The target was universal stress protein: MYQHVLLVTDLNDDTDIVASKAKWILDSSPSAQLSVLHVVEETMLGFGYELIPASALHEEIDDERCQVARTRLAEVLARNNLHAHNAKIKTAISGRKGIVDYCNTHAIDLVVIGRHKRTGLSAWLAGATADSILPDVDADLLVVQLGSID

The starting nanobody, numbered sequentially along its chain, was: EVQLLESGGGEVQPGGSLRLSCAASGFTLSDYAMSWYRQAPGKQREWVSYILYDGNTNYAESVKGRFTISRDNAKNTLYLQMSSLRAEDTAVYYCAKQPFGNVVLIKKNDPLVWGQGTLVTVKP

Predicted starting complex, target first:
């Protein structure tokens, strides 16, 4: 039985599908706690030939994106009757990095994550799939197949 | 009662081929996602491949292009076709039933519903 479930969400149209599977797991493991994570990718700015994180210059830009994300996350949790022990909006270079770091700094034993089959332009949406994070985390993965984006 | 019976293992030379079977009873195999795992001596069980209810498949990087998962719905049987076998493919292979057709639980430590497994040995 799982003790600490992490729901990872990109807060898009398919979020409720993934959240409903997390709910199914938690209903089967009533003592488990839920953490919820959304990763906001850090904005990079160009100054000549240098790239600098926007947060180094204008922290308000990332704060606004995080505030929008917090509002959307609260709505998703309410719609799905989920009670999170911890709900985190994390900034990171990439979604995959944010997820792996969270798992490695918390005692997560199950990650619930959505997967699209699409490649190419949608690789970011698929980049947090089981194949991309599986080698770097100790947790089990519940991979929820979302619709094809061919 | 859900039961899974793996078979088709054996000894094979490097570069050889082998087809594993997993006979399922107690449920309709095509309604669920199904997966293969393997466990080498002294190592944790690792995920190998899955197939979803609609036929979509995925593979661990270490076996992509060499292994093919498939099923025969009339026989209620899952297959793993292995080719270009290497010494590191030596393991006990297990099939597993997933909880839904479009959801795959990839377990690193705890078993799902498993059979006894079938041993594949790739000789030097």
């Amino acid at each position: 039985m799982y003790q600490h479930v992490l729901l990872v969400t990109d807060l898009n149209d398919d979020t409720d599908i993934v959240a409903s599977k997390a709910k199914w797991i938690l209903d089967s493991s009533p003592s488990a706690q839920l953490s919820v994570l959304h990763v906001v990718e850090e904005t990079m700015l160009g100054f000549g030939y240098e790239l600098i994180p926007a947060s180094a210059l204008h922290e308000e830009i990332d704060d606004e994106r995080c505030q929008v994300a917090r509002t959307r996350l609260a709505e998703v949790l309410a719609r799905n009757n989920l009670h999170a022990h911890n709900a985190k909006i994390k900034t990171a270079i990439s979604g995959r990095k944010g997820i792996v770091d969270y798992c490695n700094t918390h005692a997560i034993d199950l990650v619930v994550i959505g997967r699209h089959k699409r490649t190419g332009l949608s690789a970011w949406l698929a980049g947090a799939t089981a194949d991309s994070i599986l080698p770097d985390v100790d947790a089990d993965l519940l991979v929820v197949q979302l619709g094809s984006i061919d | 009662e859900v039961q899974l019976l793996e078979s088709g293992g054996g000894e094979v030379q490097p570069g050889g081929s082998l087809r594993l079977s997993c006979a399922a009873s107690g449920f309709t195999l095509s309604d669920y996602a199904m997966s293969w795992y393997r466990q080498a001596p002294g190592k944790q069980r690792e995920w190998v491949s899955y197939i979803l209810y609609d036929g979509n498949t995925n593979y661990a990087e270490s076996v992509k292009g060499r292994f093919t998962i498939s099923r025969d719905n009339a026989k209620n049987t899952l297959y793993l076709q292995m080719s270009s076998l290497r010494a590191e493919d030596t393991a006990v292979y297990y099939c597993a039933k997933q909880p839904f057709g479009n959801v795959v639980l990839i377990k690193k430590n705890d078993p799902l519903v498993w059979g006894q497994g079938t041993l594949v040995t790739v000789k030097p």

All structures here were computed and all binding outcomes inferred from them; nothing was measured.

The first mutant carried V104M in CDR3, and next to the starting design, which served as the baseline, it was predicted to bind worse. Val104 had made a main-chain hydrogen bond with Val143, on a strand of the target, whereas the methionine version could not be placed reliably. A β-branched valine favors an extended backbone, and a long, flexible methionine may have supported that pairing less well. Valine stayed.

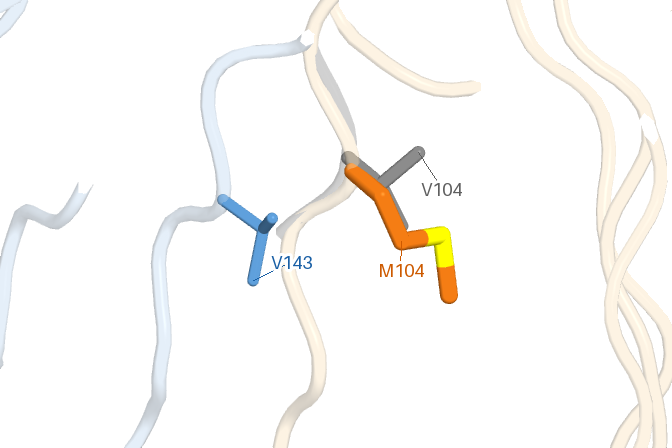
V104M beside target Val143, with the old side chain in gray, the new one in orange and the target in blue. In every panel, a dashed line is a polar contact in that particular model; the text goes by what most predictions agree on, which may be fewer bonds.

The K107G form of the binder was predicted to grip the target far more tightly. In CDR3, Lys107 had formed a salt bridge with target Asp140 and a hydrogen bond to target Tyr2. Glycine only grazed Asp140, and the binder's neighboring Lys108 lost its hold on target Leu134. These losses do not explain the gain, although glycine may have let the loop adopt a less strained backbone. K107G entered the baseline.

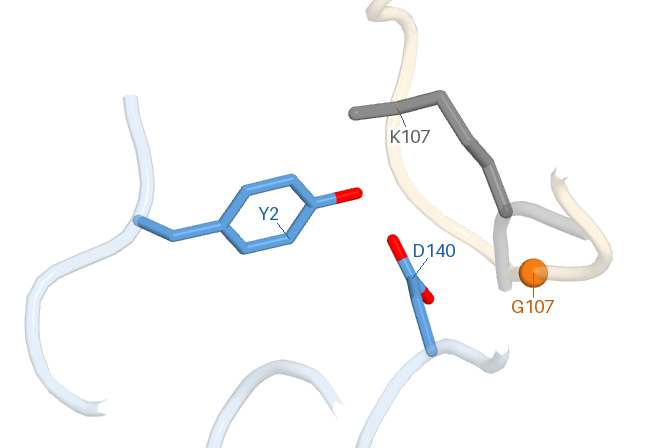
K107G with target Tyr2 and Asp140.

The computed affinity of the N102Y mutant, set against this baseline, came out far behind. Asn102 of CDR3 had paired backbone to backbone with target Gln145, and with tyrosine there was no dependable model of the complex. Tyrosine can make the same main-chain bond in principle, so its bulk or its different backbone preferences were the likelier trouble. Asn102 was retained.

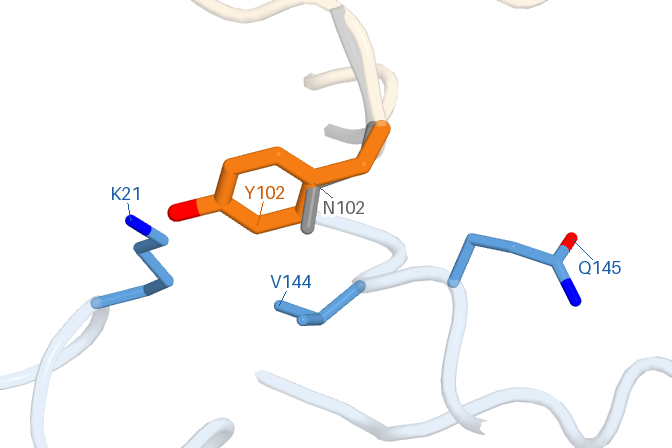
N102Y laid onto the baseline's pose, near target Lys21, Val144 and Gln145.

Next to the baseline, the mutant combining Y53T in CDR2 with V103D in CDR3 was predicted to bind far worse. Tyr53 had made no consistent contact, while Val103 had nestled against target Lys21, Leu142 and Val144. The mutant found no well-defined placement. Putting a carboxylate in that largely nonpolar site was the more obvious suspect, but the two mutations were not separated, and neither was kept.

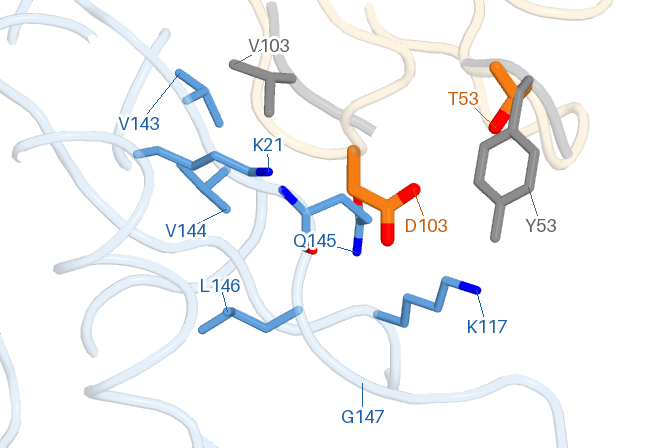
V103D and Y53T laid onto the baseline's pose, with target residues including Lys21, Lys117, Val144 and Gln145.

The V104F form gripped the target far less tightly in the prediction. Phe104 preserved the main-chain bond to target Val143 and even added side-chain contact with that residue and with target Arg115, so the contacts alone did not account for the drop. As with methionine, a larger side chain without β-branching may have suited the paired backbone poorly. The baseline was unchanged.

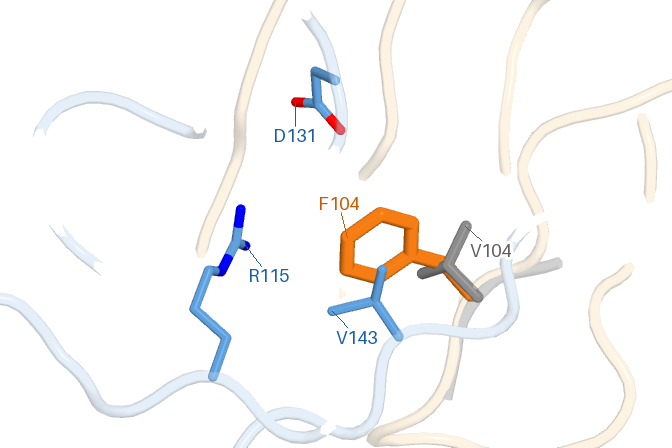
V104F among target Arg115, Asp131 and Val143.

The modelled affinity of the I106V mutant came out behind that of the baseline. At this CDR3 position, both isoleucine and valine rested on Leu134, in a target helix, and hydrogen-bonded through the backbone to target Leu141. Valine is one carbon smaller and probably filled the hydrophobic space less completely. Ile106 remained.

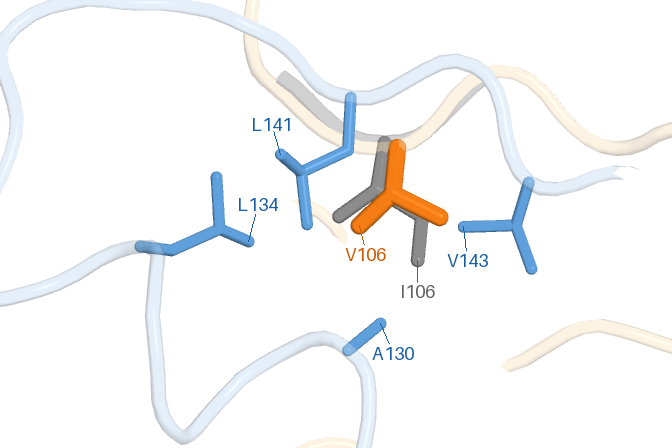
I106V with target Ala130, Leu134, Leu141 and Val143.

Compared with the baseline, the D110P mutant was predicted to bind better. Asp110 in CDR3 had no persistent partner on the target. Proline brushed target Tyr2 and Asp140, and the binder's Leu105 and Pro111 now settled against Tyr2. Removing a negative charge near Asp140 could have helped, as could a change in the shape of the loop. D110P was carried forward with K107G.

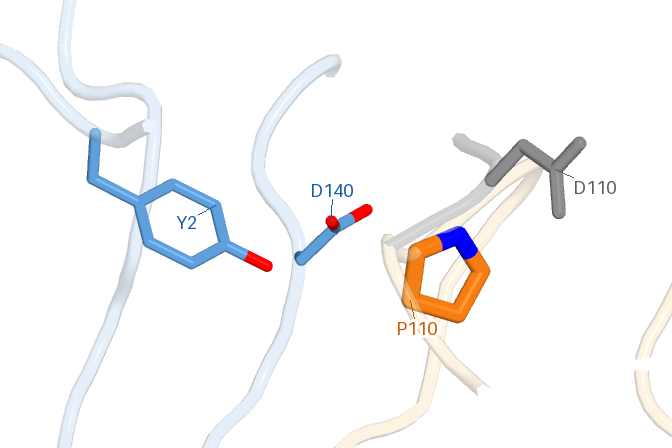
D110P near target Tyr2 and Asp140, with the previous binder laid onto the new pose.

The form carrying both V103L and I106L was expected to grip far less tightly. Val103 had sat against target Lys21, Leu142 and Val144, and Ile106 against target Leu134 and Leu141; with two leucines, no trustworthy complex emerged. Both mutations preserved hydrophobicity but moved the branch point away from the backbone, which suggested that shape or strand preference mattered. Their separate costs were unknown, and both were dropped.

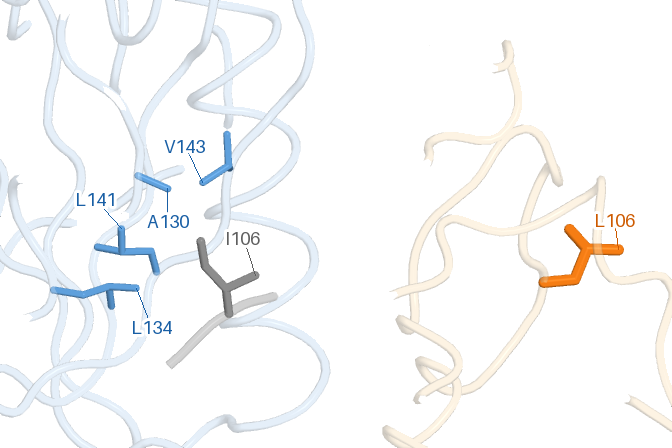
I106L laid onto the baseline's pose, beside target Ala130, Leu134, Leu141 and Val143.

Set against the baseline, the predicted affinity of the N58G mutant came out about even. Asn58 in CDR2 had made only glancing contact with target Arg115, and glycine made no lasting contact at all. So marginal an interaction was apparently worth little, and the baseline kept its asparagine.

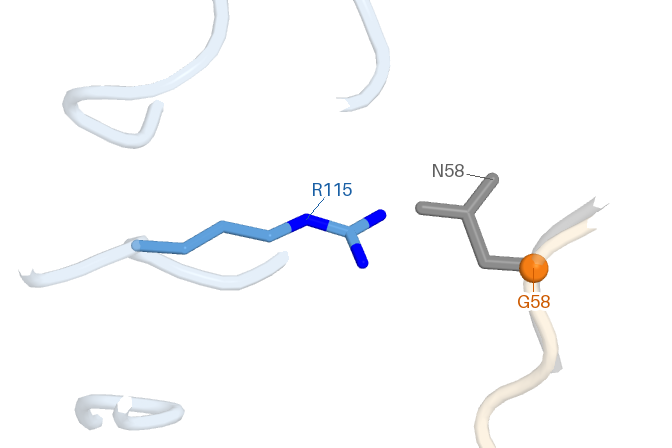
N58G and target Arg115.

Next to the baseline, the P110A mutant bound about equally well in the prediction. Proline's light contact with target Tyr2 and Asp140 gave way to hydrogen bonds from the backbones of binder Ala110 and Asn109 to Asp140. Since alanine served as well as proline, the earlier gain probably owed more to losing aspartate than to the rigid ring, although the new bonds may have compensated for its removal. Pro110 stayed.

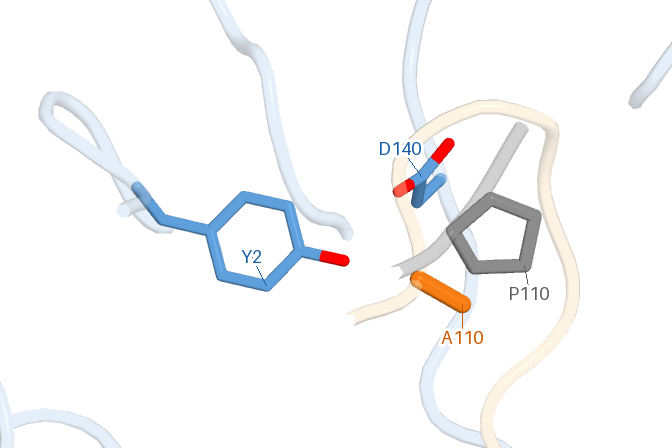
P110A with target Tyr2 and Asp140.

The form with L52N in CDR2 and V104F in CDR3 was predicted to hold the target far less tightly. Leu52 had leaned on target Gln145 and Val104 had paired with target Val143, but the double mutant had no convincing bound position. V104F had already been very costly alone on an earlier baseline, so this said little about asparagine at position 52. Neither mutation was adopted.

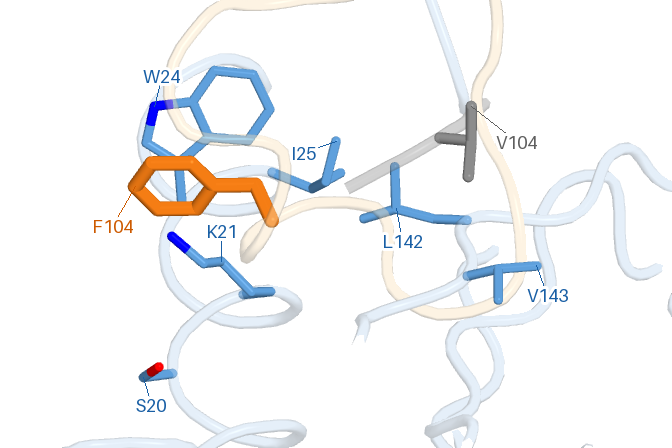
V104F laid onto the baseline's pose, with target residues including Lys21, Trp24, Leu142 and Val143.

In computed affinity, the V103F mutant fell behind the baseline. Phe103 still lay against target Lys21 and Leu142 but lost valine's contact with target Val144. The ring offered suitable nonpolar chemistry, yet was probably too large to sit between helix and strand as valine had. Val103 was retained.

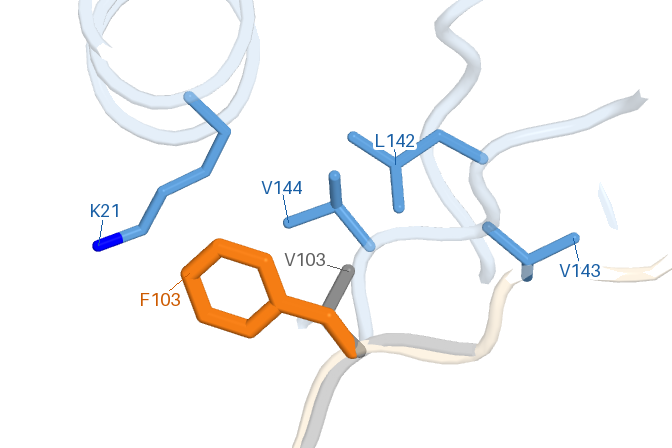
V103F against target Lys21, Leu142, Val143 and Val144.

Relative to the baseline, the L52Y mutant was predicted to bind about equally well. Tyr52 kept leucine's contact with target Gln145 and added a hydrogen bond to the backbone of target Val143. The binder's Asp54 and Asn56 also engaged Gln145, and its Phe100 reached target Lys21. These additions brought no clear benefit, perhaps because the new polar contacts only repaid the cost of displacing water. The baseline stood.

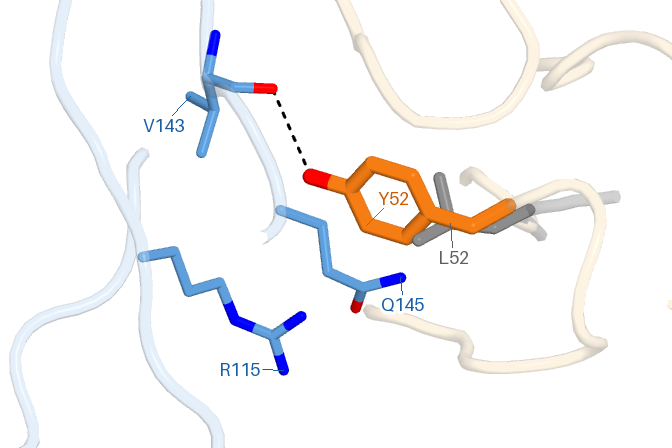
L52Y with target Arg115, Val143 and Gln145.

The V104E form was modelled as gripping the target far less tightly. Where Val104 had paired with the backbone of target Val143, the glutamate mutant gave no reliable picture of the complex. Like methionine and phenylalanine, glutamate is larger than valine and lacks its β-branch, and its charge may have added a penalty beside this nonpolar strand. The baseline kept Val104.

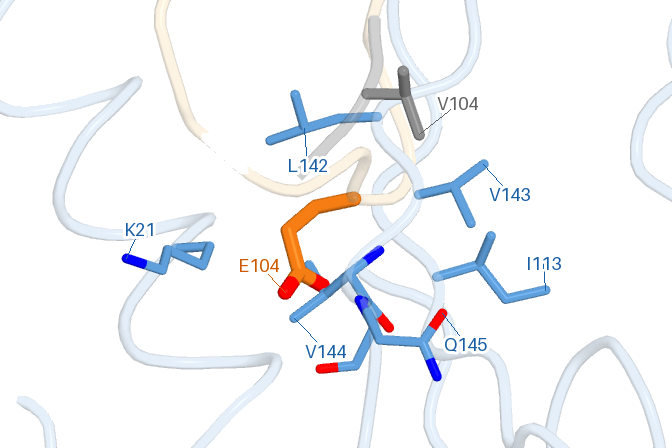
V104E laid onto the baseline's pose, with target residues including Lys21, Ile113, Leu142 and Val143.

The predicted affinity of the mutant combining L29F in CDR1 with L52F in CDR2 came out ahead of the baseline's. Position 29 had no regular target contact with either side chain, whereas Phe52 lay against target Arg115 as well as Gln145. Binder Asp54 gained a hydrogen bond to Gln145, the backbone of binder Thr57 gained one to Arg115, and binder Val104 closed onto target Val143. Phe52 may have seated CDR2 better, or Phe29 may have acted through the nanobody's own packing. Both joined the baseline, with the credit undivided.

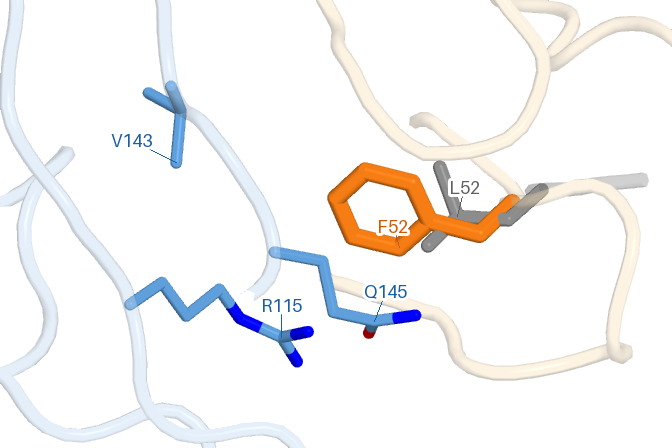
L52F with target Arg115, Val143 and Gln145.

Next to this baseline, the mutant pairing D31N in CDR1 with the reversal F52L was predicted to bind about equally well. Neither side chain at position 31 had a consistent partner on the target. Leu52 still touched target Gln145 but no longer reached Arg115, and the hydrogen bonds from binder Asp54, Thr57 and Asn58 to target Gln145, Arg115 and Asp131, respectively, disappeared. The even result hinted that these contacts were dispensable and that Phe29 had contributed to the preceding gain, although Asn31 could have offset a loss at position 52. Asp31 and Phe52 stayed.

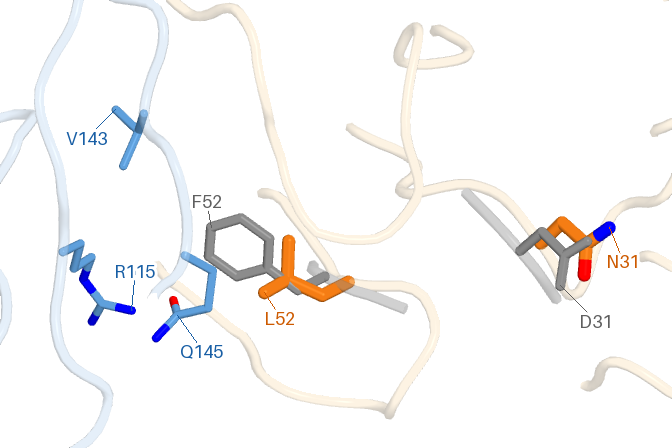
F52L and D31N, with target Arg115, Val143 and Gln145.

The V104Y form was expected to grip the target far less tightly than the baseline. Tyr104 kept both the main-chain bond and the side-chain contact with target Val143, but CDR2 loosened: binder Phe52 and Thr57 let go of target Arg115, and binder Asp54 lost its bond to target Gln145. The ring may have crowded the neighboring loop. However, the previous mutant had shed those same contacts at no evident cost, so a poor fit at position 104 itself seemed the likelier cause. The mutation was not kept.

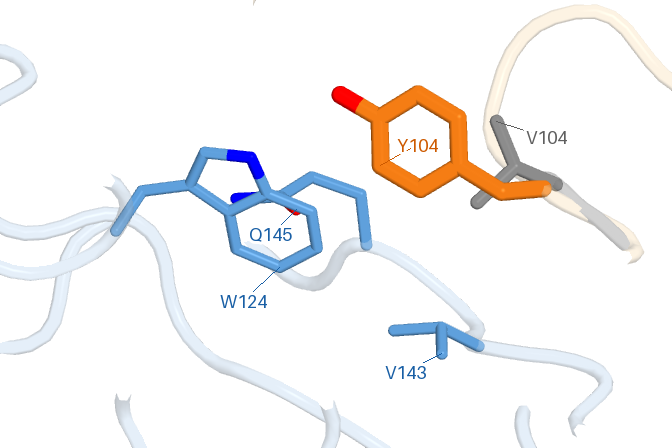
V104Y near target Trp124, Val143 and Gln145.

The best design of the series carried L29F, L52F, K107G and D110P, and was predicted to bind far better than the starting nanobody, with a well-defined interface in the model. Its sequence was: EVQLLESGGGEVQPGGSLRLSCAASGFTFSDYAMSWYRQAPGKQREWVSYIFYDGNTNYAESVKGRFTISRDNAKNTLYLQMSSLRAEDTAVYYCAKQPFGNVVLIGKNPPLVWGQGTLVTVKP

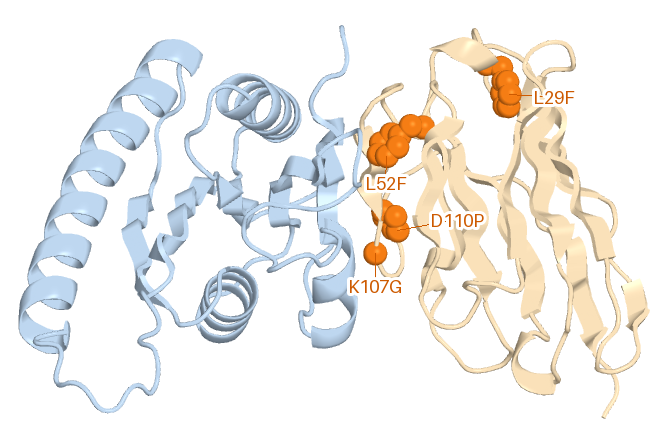
The whole final complex, with the target in pale blue, the binder in pale orange and the side chains that differ from the start as orange spheres.

Taken together, the predictions favored a binder that ran CDR3 along the target strand from Leu141 to Gln145, held by main-chain bonds from binder positions 102, 104 and 106. Nonpolar, β-branched side chains of closely matched size suited this stretch: valine at 103 against target Lys21, Leu142 and Val144, valine at 104 beside target Val143, and isoleucine rather than valine at 106 against target Leu134. Position 102 did far better with asparagine than with tyrosine. The things to avoid were aromatic rings at 102 to 104, methionine or glutamate at 104 and, on the less direct evidence of double mutants, aspartate at 103 or leucines at both 103 and 106.

Farther along CDR3, the models preferred glycine to lysine at 107, even at the price of a salt bridge, and a small neutral residue, proline or alanine, to aspartate at 110 near target Asp140. Binder Pro99 and Phe100 rested on target Trp24, and binder Leu105 on target Tyr2 and Leu142, though no mutant tested them. CDR2 was more forgiving, accepting leucine, phenylalanine or tyrosine at 52 against target Gln145, with a gain seen when Phe52 came together with Phe29. Extra contacts were a poor guide to predicted affinity, which depended more consistently on preserving the fit of the CDR3 strand.